Nanobody substitutions against an Ixodes BEN domain-containing protein

The target was a BEN domain-containing protein from Ixodes: MTHLLKLPSDQRFTKDLMRCIWSIEDLQQRSVTGQASRRLAKLGAVAKQALTPRKVAAVKNALSYYIQHHPNPQAANLQEDHAVRVRQMNNIMTNFLSDLGRPARRRSAE

The starting nanobody, numbered sequentially along its chain: QVQLVESGGGLVQAGGSLRLSCAASGSTSNILLMGWYRQAPGKQRELVAAILGGEDIIYADSVKGRFTLSRDNAKNTVYLQMNSLKPEDTAVYYCNVMQRGSYWGQGTQVTVSS

This is the structural model for those sequences.
């Protein structure tokens, strides 16, 4: 089972790498693009500062490298599988930052 | 399975320099990240510097400009040149390799006296 690549492992790799590159405090205060979603803007949220573009590019390159070394053996076309998986990076990053932006009260108990 | 051999830690005065070395051996194909983390007493382990797949090098903001990571690909070895050391750099430094999982060295103490 561990030799089969799954989309959840792309997510775990990306999240783990982001925790390596940025502090948790930075991740809680930033967004991938600096744009608030329409839903959050309607709820009064303000736009957050974007993550540093050079560091975001490094995450993308690292994910691409990860995927090349963890191909999905069930994929009919490895180049297409790679491209689809790399395109999910922004969604993975956005979802992760959204989850971290929920109440920091749990984290501050450390 | 990957084995890591670390060297280069020690005691140094503030403003001094140290060079850490970490050699990876064993099943070293498909290494995705190789670099250094550190942990000071009472703190979480944090990334210091790492080489990612695709040859990007990243640094923690607190060490940028002072520390330089380099790699010898033929030997699967990374070196961390630590210049302008400060007391807050005092920590155990761990070599880390990310492949299918993470492999960690035993750690080497770096102590920077004021």
């Amino acid at each position: 089972m561990t030799h089969l690549l799954k989309l959840p492992s792309d997510q775990r790799f990306t999240k783990d790498l982001m925790r390596c590159i940025w502090s948790i405090e930075d991740l809680q205060q930033r967004s991938v693009t600096g744009q608030a979603s329409r839903r959050l803007a309607k709820l009064g949220a303000v736009a957050k500062q974007a993550l540093t573009p050079r560091k975001v590019a490094a995450v993308k390159n690292a994910l691409s490298y990860y995927i090349q070394h963890h191909p999905n053996p069930q994929a009919a076309n490895l180049q297409e599988d790679h491209a689809v998986r790399v395109r999910q990076m922004n969604n993975i990053m956005t979802n992760f930052l959204s989850d971290l932006g929920r109440p920091a009260r749990r984290r501050s108990a450390e | 399975q990957v084995q890591l051999v670390e060297s280069g830690g020690g005691l140094v005065q503030a403003g001094g320099s140290l060079r850490l070395s970490c050699a990876a051996s064993g099943s070293t194909s498909n290494i995705l990240l190789m670099g250094w983390y550190r942990q000071a007493p009472g703190k979480q382990r944090e990334l210091v510097a790492a080489i990612l797949g695709g040859e990007d090098i990243i640094y923690a903001d607190s060490v940028k400009g002072r520390f330089t990571l380099s790699r010898d690909n033929a030997k699967n070895t990374v070196y961390l040149q630590m210049n302008s050391l400060k007391p807050e750099d005092t920590a155990v430094y761990y070599c880390n390799v990310m492949q299918r999982g993470s492999y960690w060295g035993q750690g080497t103490q770096v102590t920077v006296s004021s």

All structures and effects described here are model predictions, unverified by experiment.

Step 1. N30S+L32K, in CDR1, impaired predicted binding. N30 had hydrogen-bonded to target H69, and L32 had rested against target F13, Y65 and Y66. The variant could not be placed reliably. Shortening N30 or putting a charge among those rings could each have been responsible.

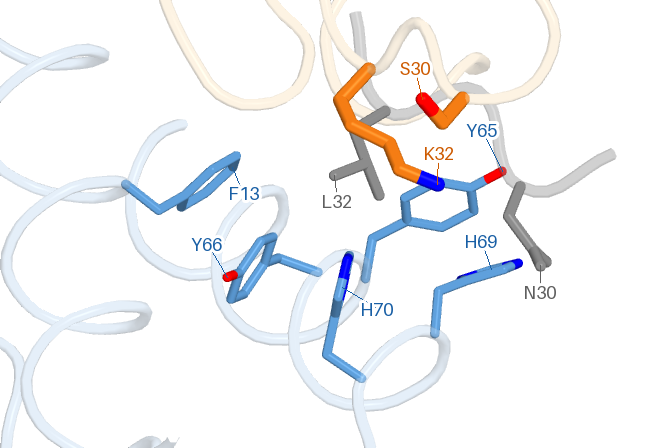
N30S+L32K near target F13, Y65, Y66 and H69, with old side chains gray, new ones orange and target residues blue. The close-ups each come from a single predicted structure, whose polar contacts are dashed; the discussion ignores those that don't recur across predictions.

Step 2. Modelled binding by L32A+D56W trailed that of the working design, and no clear pose emerged. Alanine offered the target's aromatic residues less surface, while tryptophan replaced a CDR2 aspartate that had touched target A58 and hydrogen-bonded to N61. Their effects could not be separated.

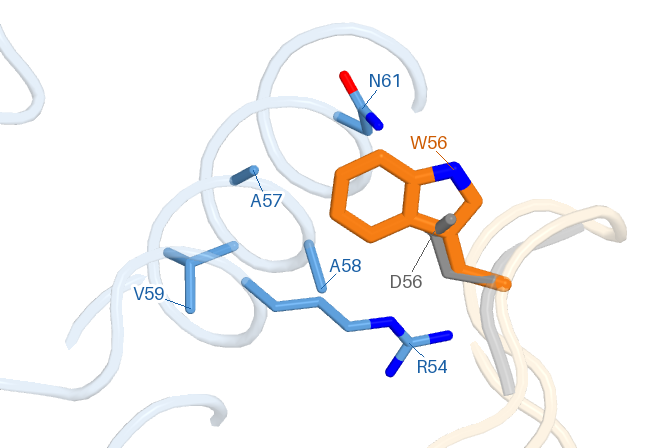
D56W, laid onto the earlier pose, near target A58 and N61.

Step 3. L32I+L33F showed improved predicted binding and became the working design. I32 kept target F13 but gave up Y65 and Y66. Where L33 had only grazed target L17, F33 packed against L17 and C20. The ring plausibly covered this hydrophobic patch better, though neither substitution was tested alone.

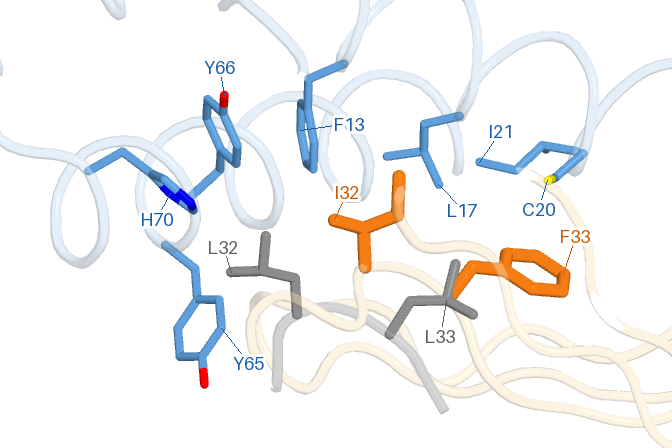
L32I+L33F with target F13, L17, C20, Y65 and Y66.

Step 4. Calculations indicated that D56Y strongly disfavored complex formation, leaving the binding position uncertain. This single substitution suggested that the site beside target A58 and N61 suited a short hydrogen-bond acceptor better than a bulky ring.

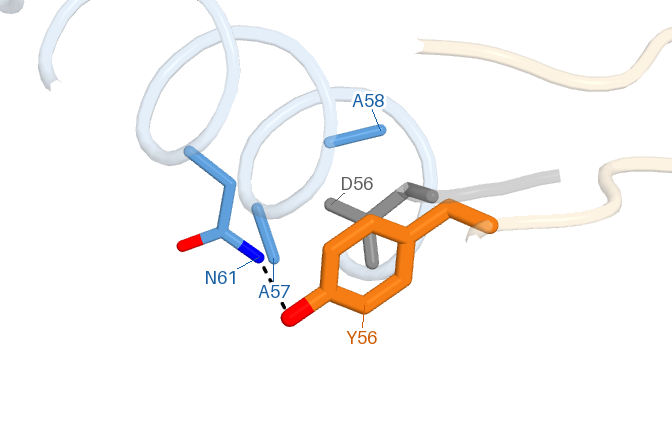
D56Y beside target A57, A58 and N61.

Step 5. M98L, in CDR3, had little influence on predicted binding and was not kept. Leucine retained methionine's contact with target D16 and added L17, while binder I32 reached target Y66. The extra contacts brought no evident benefit.

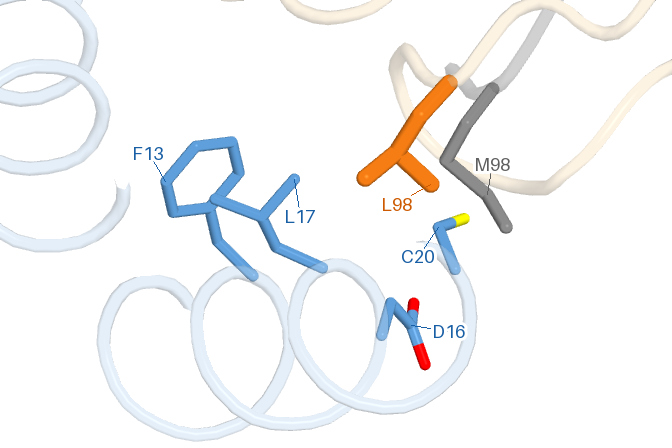
M98L with target F13, D16, L17 and C20.

Step 6. The binder bearing E55G+M98L was predicted to engage the target far more tightly, and both substitutions were carried forward. L98 now touched target C20 as well as D16. Since M98L alone had been neutral, the gain pointed to E55G or the combination. Neither residue at binder position 55 made a steady contact, so contacts did not explain its role; glycine may have let CDR2 bend more favorably.

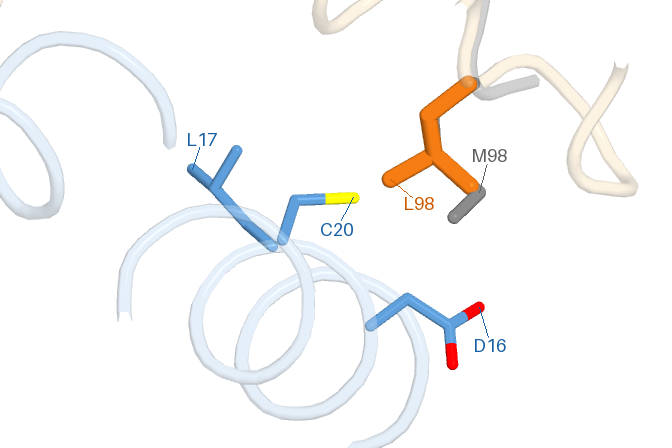
M98L with target D16, L17 and C20.

Step 7. For G53K+I58W, the prediction was a much poorer binder with no dependable pose. G53 had just brushed target Y65, and I58 had lain against target I21. Lysine's charge may have suited the aromatic surface badly, or tryptophan may have been too large.

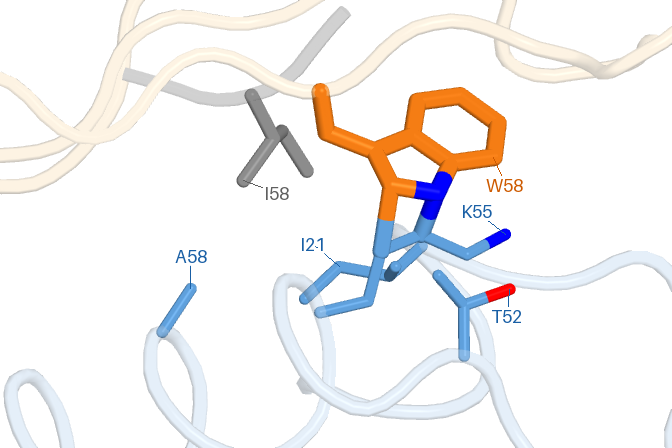
I58W near target I21, K55 and A58.

Step 8. Computed binding by D56I+R100D fell far behind the working design, without a settled orientation. Isoleucine could not reproduce D56's side-chain hydrogen bond to target N61, consistent with step 4. Binder R100 had bonded to target R12 through backbone, so the cost of changing its side chain was unclear.

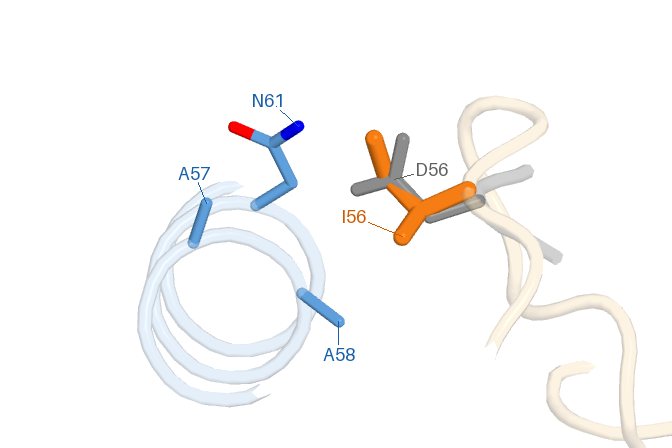
D56I beside target A57, A58 and N61.

Step 9. G53L showed improved predicted binding and joined the working design. Glycine had scarcely reached target Y65, whereas leucine packed against F13, Y65 and Y66. It apparently filled an open, nonpolar site, covering the same rings that binder L32 had touched at the start.

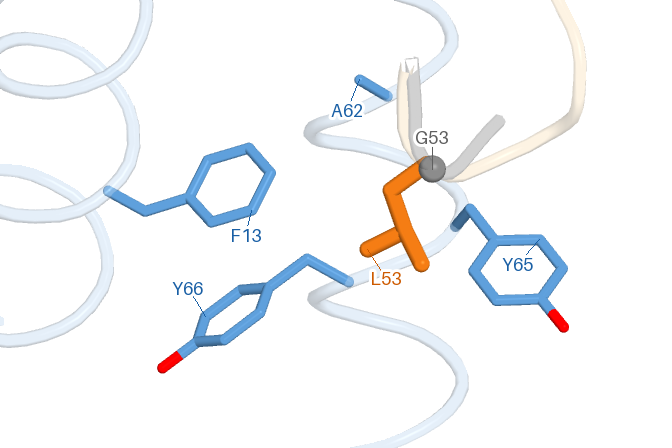
G53L among target F13, A62, Y65 and Y66.

Step 10. The calculations weighed heavily against F33W+L53G. W33 added target I21 to its L17 and C20 contacts, but G53 surrendered the aromatic cluster, and binder R100 lost its backbone bond to target R12. Undoing step 9 probably explained part of the decline, leaving tryptophan's own effect unresolved.

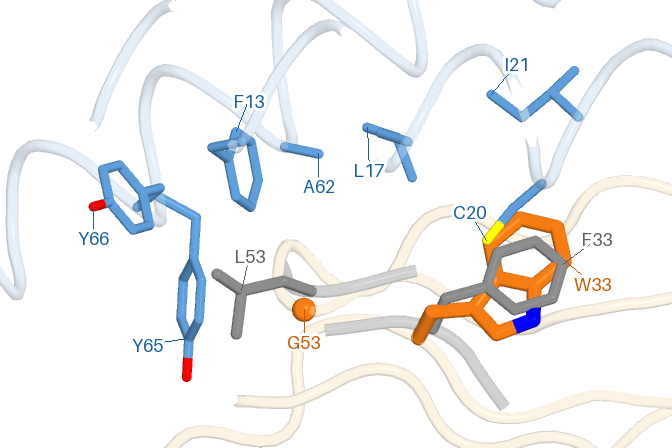
F33W+L53G with target F13, L17, C20, I21, Y65 and Y66.

Step 11. I32L+G54A disfavored predicted binding. L32 touched target F13 just as isoleucine had, and A54 packed against target N61, where glycine had only skimmed N61 and Y65. These contacts did not account for the loss, although the loop may have needed glycine's backbone freedom.

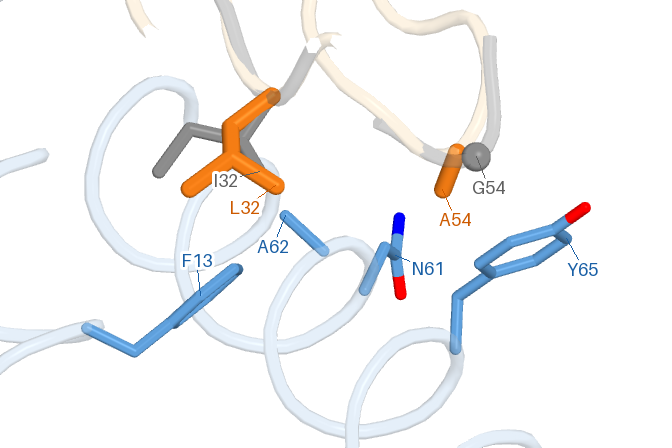
I32L+G54A with target F13, N61 and Y65.

Step 12. The binder bearing L52E+R100S was expected to hold the target far less tightly, and its placement was unresolved. L52, in CDR2, had nestled against target L17, A58 and A62. A carboxylate there would probably be costly to bury, though R100S may also have contributed.

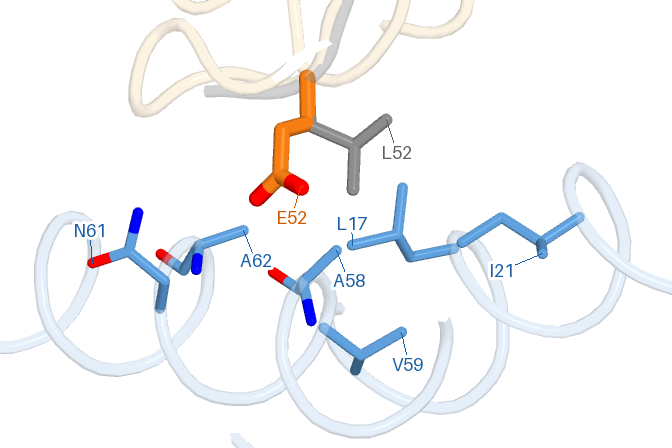
L52E, laid onto the earlier pose, near target L17, A58 and A62.

Step 13. F33L+G54L yielded a greatly impaired binder in the model. L33 kept target C20 but lost L17, while L54 pressed against target N61 and Y65. Binder I58 and L98 gained target K55 and L17, respectively, but L52 lost target A62, and L53 lost F13 and Y66. A side chain at 54 may have displaced the loop, compounding the removal of the ring at 33.

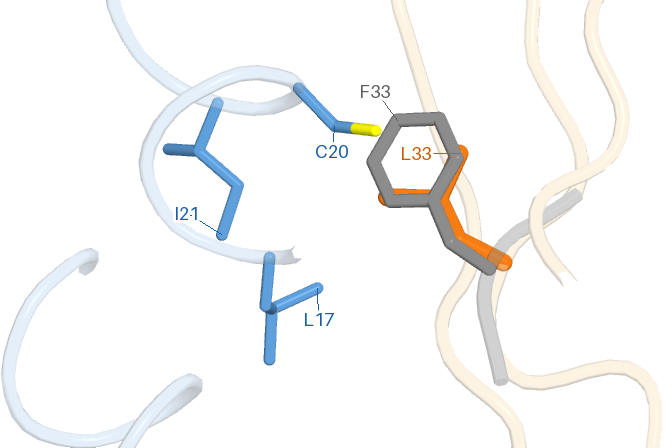
F33L with target L17, C20 and I21.

Step 14. Predicted binding by I32N+F33Y resembled that of the working design, which was retained. N32 still touched target F13, and Y33 still covered L17 and C20. Binder I58 gained target K55, while L98 lost C20. Position 32 apparently tolerated a polar residue, at least alongside an aromatic at 33.

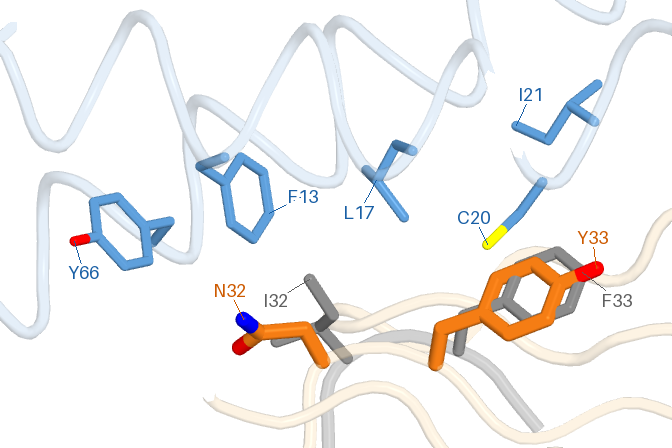
I32N+F33Y with target F13, L17 and C20.

Step 15. L52N+I57Y showed sharply reduced predicted binding and no trustworthy pose. I57 had made only glancing contact with target R54, so placing a polar amide against target L17, A58 and A62 seemed the likelier cause, though it was not isolated.

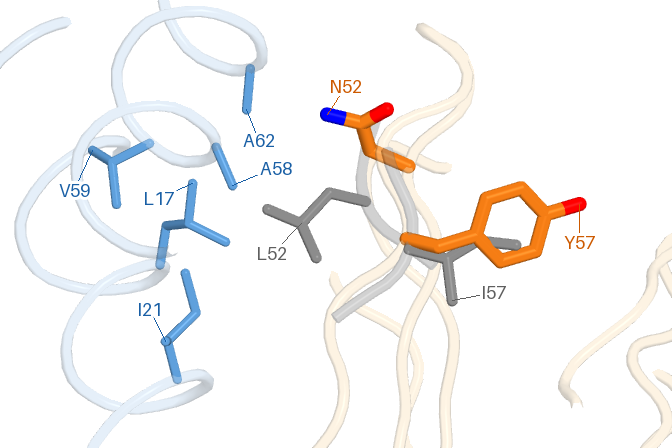
L52N+I57Y, with target L17, A58 and A62.

Step 16. Calculations indicated that L52A strongly disfavored the complex. Alanine lost target L17 and A62 and hardly reached A58. Binder D56 also lost its A58 contact, although F33 gained target I21. Being nonpolar was apparently insufficient at 52: leucine's bulk mattered too.

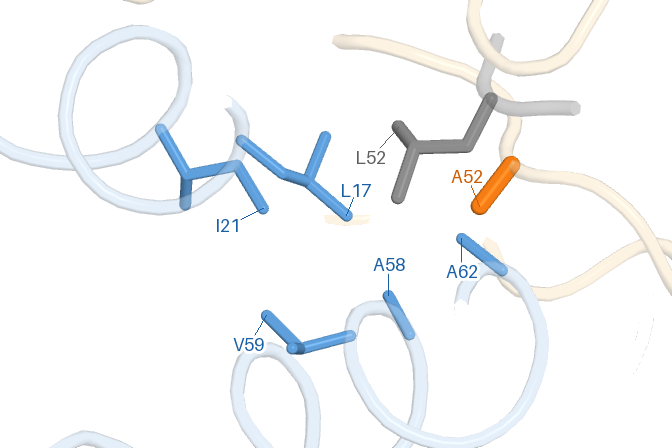
L52A with target L17, I21, A58 and A62.

The best design came from step 9 and carried L32I+L33F+G53L+E55G+M98L. It had a confidently modelled interface and far better predicted binding than the start.

Its sequence was: QVQLVESGGGLVQAGGSLRLSCAASGSTSNIIFMGWYRQAPGKQRELVAAILLGGDIIYADSVKGRFTLSRDNAKNTVYLQMNSLKPEDTAVYYCNVLQRGSYWGQGTQVTVSS

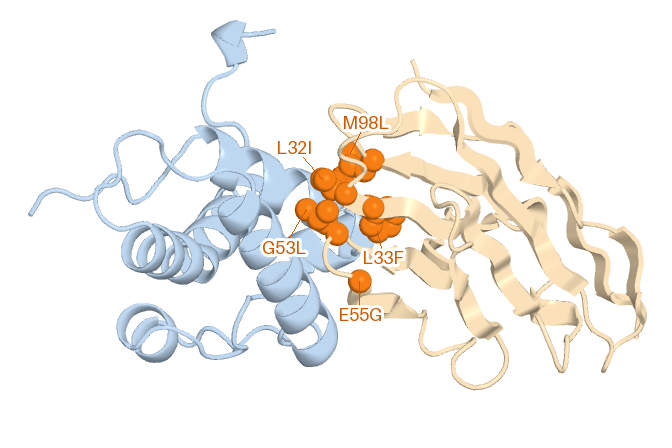
The final complex, with the target pale blue, the binder pale orange and side chains differing from the start as orange spheres.

Overall, the predictions favored nonpolar coverage of the target's helical face. The clearest preferences were binder L52 against target L17, A58 and A62; L53 against F13, Y65 and Y66; and the short, polar D56 bonded to N61. Paired substitutions also supported an aromatic at binder 33 over target L17 and C20, and glycines at binder 54 and 55. Positions 32 and 98 appeared more tolerant.

Around this core, binder L47 and I58 covered target I21, and binder Y37, Q44 and R100 hydrogen-bonded to target C20, E25 and R12, respectively. Binder K64 lay near the like-charged target R54, a possible repulsion left untested.

The predictions argued against shrinking 52 or 53 and against bulky or hydrophobic replacements at 56. With less certainty, they also disfavored polar residues at 52 and any side chain at 54. Added contacts alone were a poor guide, especially when those of L52 or L53 were lost.